# Mutating a minibinder against a C-type cytochrome

The target, a C-type cytochrome from a Carboxylicivirga species, presents a mostly helical site where methionine and isoleucine lie among lysines, arginines and acidic residues. The chemical problem is to cover the nonpolar side chains while accommodating charged neighbours that would otherwise be surrounded by water.

Target sequence: MLMLSIVLMSFTQEKKPWDIPAKYKAMTNPQSADDADMIKIGKMNYSRHCKSCHGNIGQGNGPKARSIDADLGDFTTAEFQAQKDGVIYYQSFIGRDEMPNFEKKIPDDEDRWAIVTYMRTLKK

Starting binder, 93 residues: MSAREEYLEDVDLINEKLDEFEDKLTGPGVTAEDAADYLEEFMLELAGTRMSPRDQFDYAVSVLSEDSPELAEEFEEKVRASDNPLFQQIFSQ

All structures and outcomes here are computed rather than measured, with changes in binding reflecting how a structure prediction model judges each variant's interface.

The binder meets the target through helix 1, helix 3 and a loop preceding helix 3. Mutations are always in the binder, and each variant is compared with the parent sequence, the best design up to that point.

## 1. V11A

The predicted grip of the V11A variant on the target neither tightens nor loosens. Binder V11, in helix 1, packs against target K40, I41 and M44. Alanine keeps I41 and M44 but loses K40, which binder D12 now packs against, perhaps compensating. The parent sequence stays.

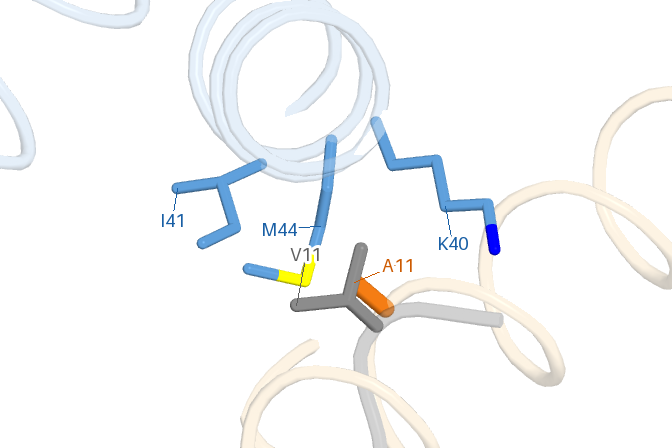
V11A beside target K40, I41 and M44, with the old side chain gray, the new one orange and target residues blue. Throughout, dashed lines are the polar contacts of just the one model drawn; the text goes by what most predictions agree on, which may be fewer bonds.

## 2. R4K/V11W

Honestly, the R4K/V11W mutant looks like a large step backward in predicted binding. In the parent, helix 1 residue R4 forms a salt bridge with target E110. The variant has no reliable placement on the target, so its contacts cannot be read. Lysine keeps the charge, which makes tryptophan's bulk against target I41 and M44 the likelier problem.

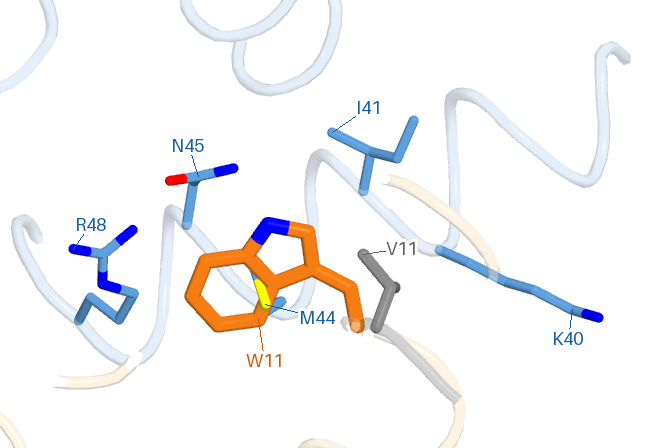
V11W laid onto the parent's pose, with target K40, I41, M44, N45 and R48.

## 3. V11W/D12E

Set against the parent sequence, V11W/D12E is predicted to bind far more weakly. Again no dependable pose emerges. Glutamate could in principle preserve the salt bridge from binder D12 to target K40, so suspicion falls on the recurring tryptophan, though it is not isolated.

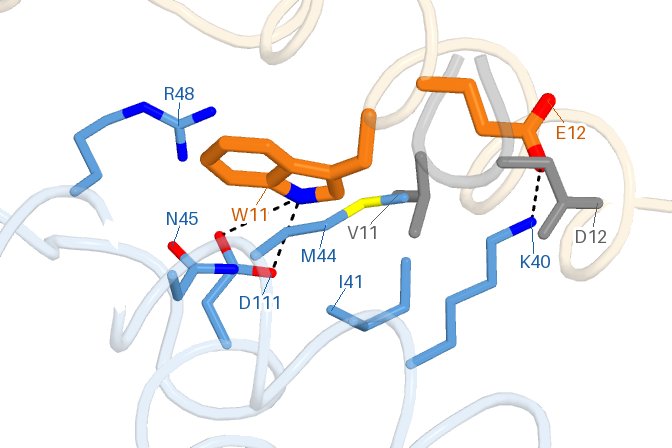
V11W/D12E with target K40, I41, M44, N45, R48 and D111.

## 4. L8T/R50E/Y59K

Per the model, L8T/R50E/Y59K probably lowers affinity sharply. In the parent, L8 in helix 1 covers target D37 and I41, and Y59 in helix 3 lies against target S47 and K51. Loop residue R50 packs on target M44 and makes a backbone hydrogen bond to target R48. The variant's pose is unresolved. Lost nonpolar surface, or a new lysine facing K51, could be responsible.

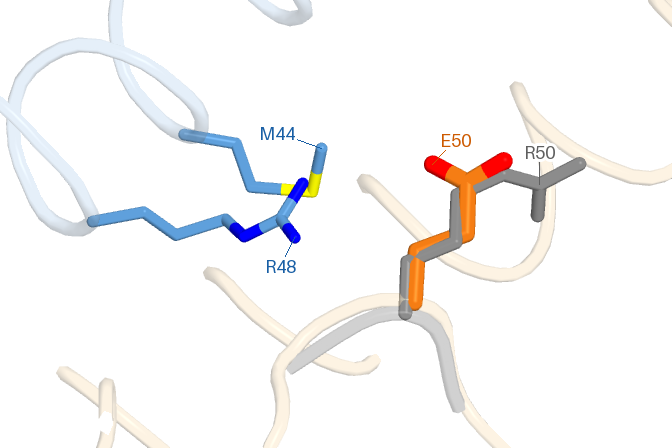
R50E overlaid on the parent's pose, near target M44 and R48.

## 5. D55E/F57Y

Against the parent sequence, D55E/F57Y is predicted to give a better binder. Both positions are in helix 3. Like the aspartate, E55 packs against target R48 and forms a salt bridge with it, while position 57 has no steady target contact before or after. Glutamate's extra reach may suit the arginine, but the contacts do not explain the gain. Both mutations are carried forward.

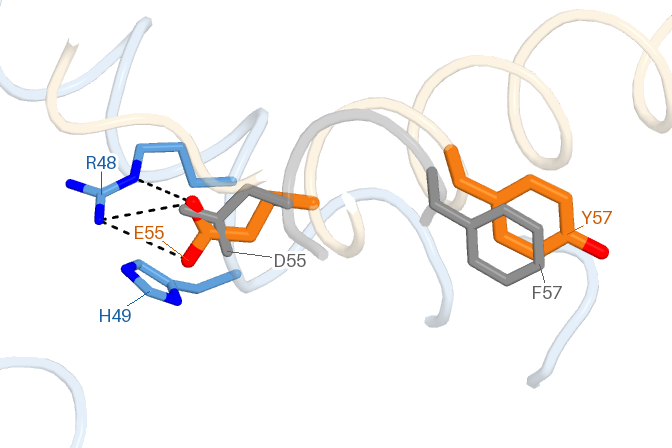
D55E/F57Y with target R48 and H49.

## 6. Y7D/I14G/E66P

In terms of predicted binding, Y7D/I14G/E66P is a long step backward. In helix 1 of the parent, Y7 covers target I41 and M44 and hydrogen-bonds to target D111, while I14 also touches M44. E66 in helix 3 hydrogen-bonds to target N56. The model cannot place the variant with confidence. Aspartate could repel D111, and glycine and proline both tend to destabilize helices, so any of the mutations may contribute.

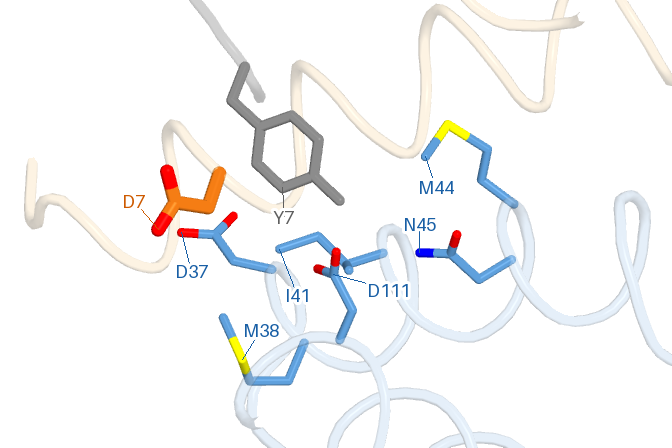
Y7D superimposed on the parent's pose, with target D37, M38, I41, M44, N45 and D111.

## 7. V11Y/N15S

The modelled grip of V11Y/N15S loosens greatly. Binder N15, in helix 1, hydrogen-bonds to the backbone of target K40 and M44 in the parent, and serine may be too short to do so. With no trustworthy pose this remains inference, as does crowding by another aromatic ring at position 11.

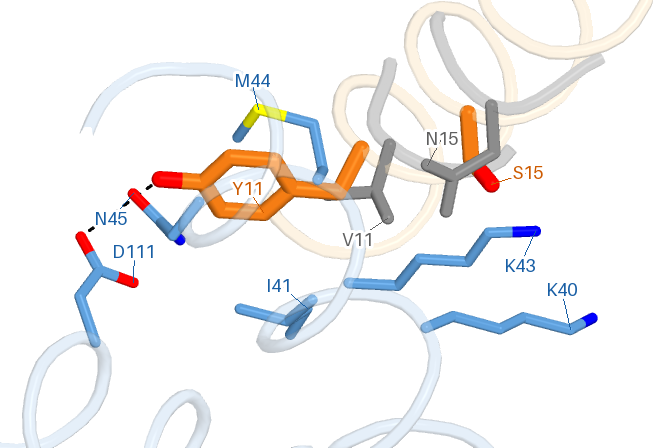
V11Y/N15S with target K40, I41, K43, M44, N45 and D111.

## 8. D12E/E55D/P69A

The D12E/E55D/P69A mutant looks like a step backward in computed affinity. Binder E12 keeps the salt bridge to target K40 and adds packing, while position 69, in helix 4, only grazes target R66 either way. Binder D55 still pairs with target R48 but no longer packs against it. This fits a preference for glutamate, although aspartate did pack there in the starting design and the other mutations may matter.

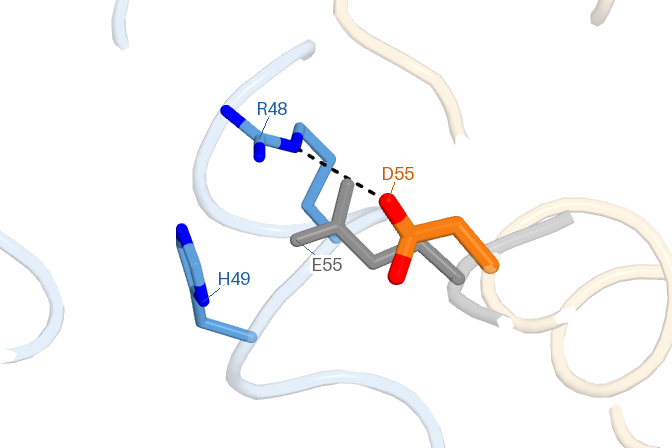
E55D beside target R48 and H49.

## 9. Y59F

When Y59F is set against the parent sequence, its predicted binding is superior. The binder's ring lies against target S47 and K51 before and after, so the contacts do not reveal why. Removing the hydroxyl may spare the cost of drawing a polar group out of water while keeping a flat surface for the lysine's hydrocarbon stem. Y59F joins the parent sequence.

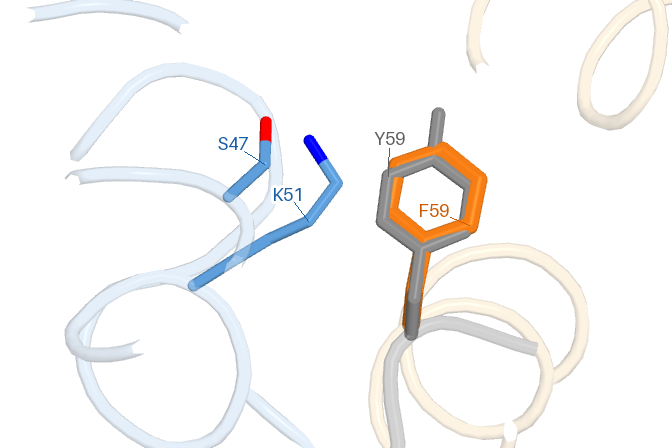
Y59F against target S47 and K51.

## 10. L13F/N15L/S62A

According to the model, L13F/N15L/S62A probably boosts affinity. Binder L15 gives up asparagine's backbone hydrogen bonds and packs against target K40, K43 and M44, while binder D19 loses its salt bridge to K43. In helix 3, A62 keeps serine's packing on target K51 and P63. Position 13, in helix 1, has no steady target contact with either residue.

Nonpolar contact with methionine and the lysine stems may outweigh the lost polar bonds, and leucine and alanine also favor helices. No single mutation can take the credit, and all three are carried forward.

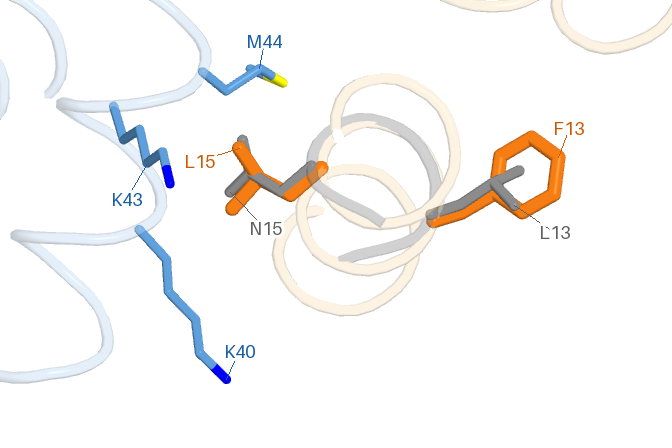
N15L and L13F with target K40, K43 and M44.

## 11. E9R/F59Y/V63T

E9R/F59Y/V63T is predicted to leave binding essentially unchanged. Position 9, in helix 1, stays clear of the target. The restored Y59 packs on target S47 and K51, and T63 in helix 3 gains a hydrogen bond to K51. Either the other mutations offset tyrosine's return or phenylalanine's advantage depends on context. The parent sequence stays.

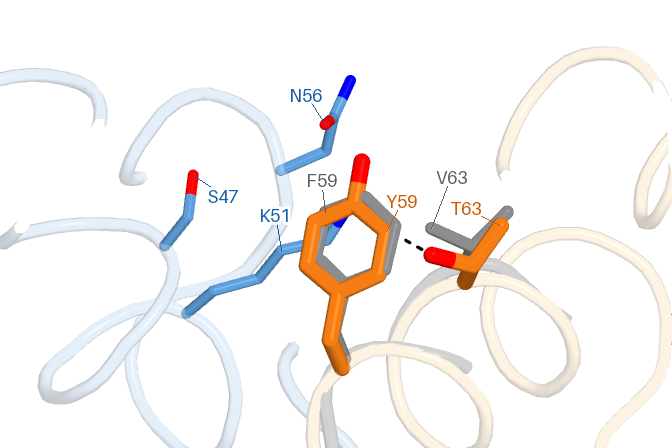
F59Y/V63T with target S47, K51 and N56.

## 12. L15M/D19N/S65D

For predicted binding, L15M/D19N/S65D is neither a gain nor a loss. Binder M15 keeps target K43 and M44 but loses K40, and N19 gives up a marginal touch on K43. In helix 3, D65 retains serine's packing on target P63 and adds a salt bridge to target R66. These changes may cancel or may each matter little, and none is kept.

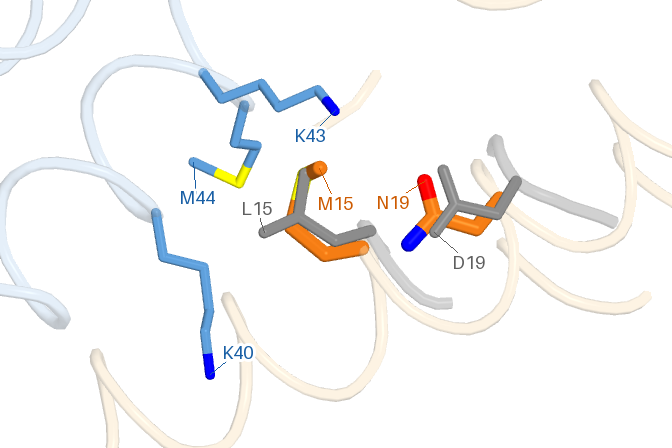
L15M/D19N with target K40, K43 and M44.

## 13. V63T

The computed grip of V63T neither tightens nor loosens. Binder V63 has no steady target contact, whereas threonine hydrogen-bonds to target K51. The bond may merely replace one that the lysine makes with water. Neutral on its own, V63T also seems unlikely to have masked a loss in variant 11. Valine stays.

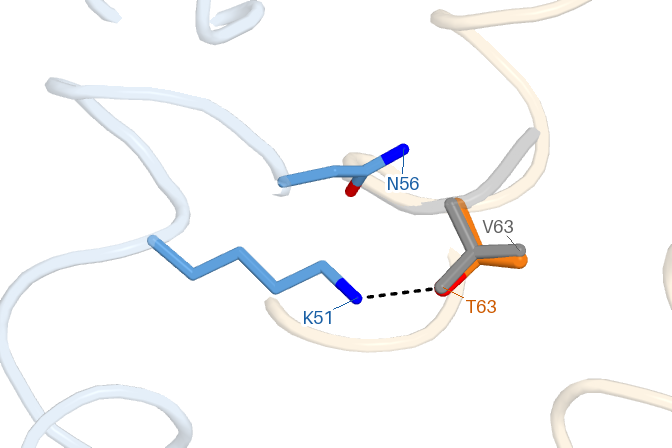
V63T near target K51 and N56.

## 14. I14M

The I14M mutant looks like a setback for predicted binding. Methionine still packs against target M44, as isoleucine does, but binder R50 loses its own contact with M44. The longer, more flexible side chain may disturb how helix 1 and the loop share that residue. Isoleucine stays.

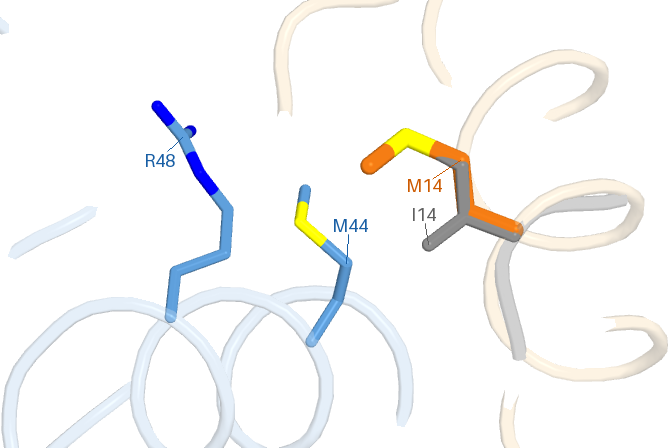
I14M with target M44 and R48.

## 15. L8Y/V11L

Compared with the parent sequence, L8Y/V11L is far inferior in predicted binding. Both mutations enlarge binder side chains that meet target I41, and no reliable pose results. Crowding is a plausible cause. Every enlargement at position 11 has fared badly, though always alongside another mutation.

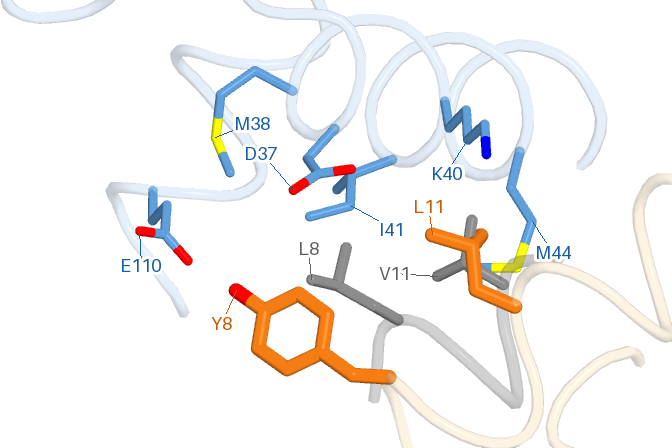
V11L/L8Y with target D37, M38, K40, I41, M44 and E110.

## 16. L8P/R50D/D58A

Per the model, L8P/R50D/D58A probably cuts affinity severely. The variant's placement is uncertain, but the parent shows what is at risk. Proline may distort helix 1 beside target I41, aspartate lacks the long stem that binder R50 lays against target M44 and R48, and alanine cannot keep the salt bridge from D58 in helix 3 to target K64.

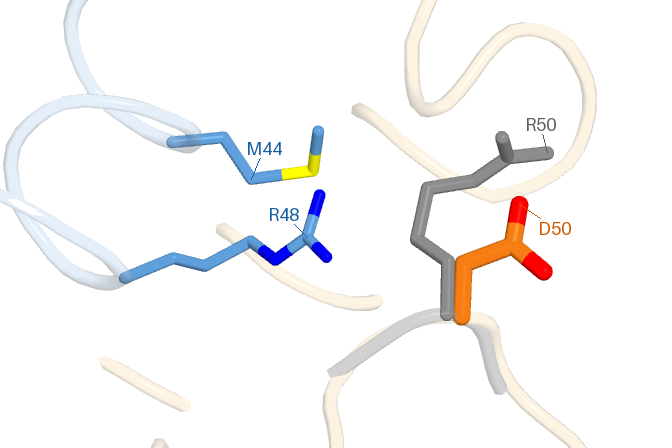
R50D laid onto the parent's pose, beside target M44 and R48.

## 17. I14A/R54E/E55F

I14A/R54E/E55F is predicted to make a much poorer binder. In helix 3, E54 removes the like-charge approach of R54 to target K64 but forms no steady contact. Binder F55 packs on target M44, S47 and R48, at the cost of the R48 salt bridge. A14 still touches M44 and binder L18 joins it, but binder Y7, V11 and R50 all lose that contact. The missing ion pair and rearranged packing probably outweigh any relief from repulsion.

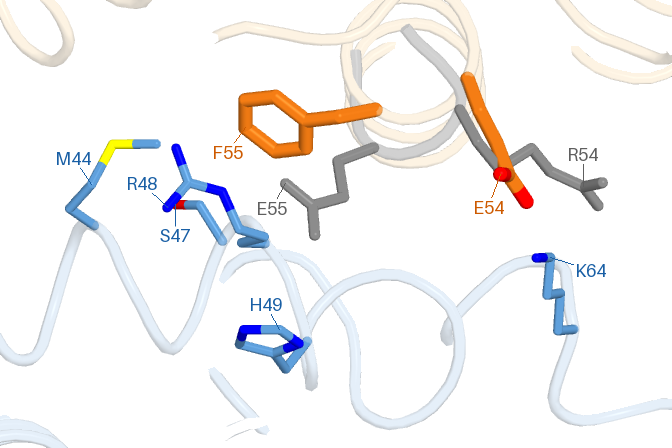
E55F/R54E with target M44, S47, R48, H49 and K64.

## What this target wants from a binder

The best design is variant 10, carrying L13F/N15L/D55E/F57Y/Y59F/S62A. Its modelled interface is confident, and it is predicted to bind far better than the starting design.

Final binder: MSAREEYLEDVDFILEKLDEFEDKLTGPGVTAEDAADYLEEFMLELAGTRMSPREQYDFAVAVLSEDSPELAEEFEEKVRASDNPLFQQIFSQ

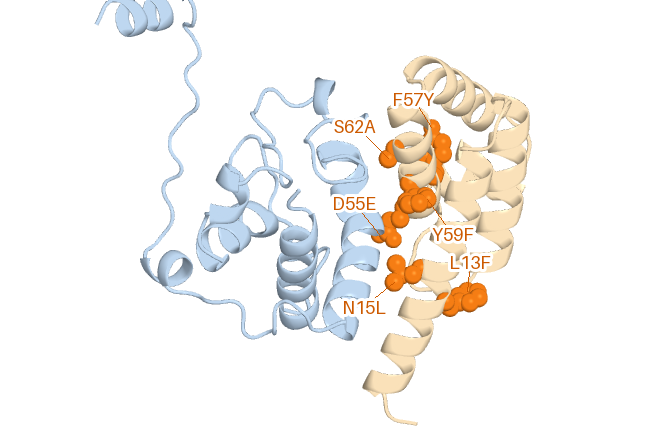
The final complex, with the target pale blue, the binder pale orange and side chains that differ from the start as orange spheres.

The predictions favor closely fitted nonpolar cover over target I41 and M44, supplied by binder Y7, L8, V11, I14 and L15 and the stem of R50. Position 11 appears to need a small side chain, valine or alanine. Position 14 prefers isoleucine to methionine, while position 15 appears to accept leucine or methionine. In helix 3, the favored design places phenylalanine at 59 and alanine at 62 against target K51.

Around this packing, the predictions favor glutamate at binder position 55 to pair with target R48. Binder R4, D12 and D58 form salt bridges to target E110, K40 and K64, though their individual value is untested. Additional polar bonds from positions 63 and 65 bring no evident gain.

The predictions disfavor variants with bulk at positions 8 and 11, an acid at 7 or 50, or proline or glycine in the contacting helices, although that evidence comes from combined mutations. They also caution against changes that pull neighbouring binder side chains away from target M44.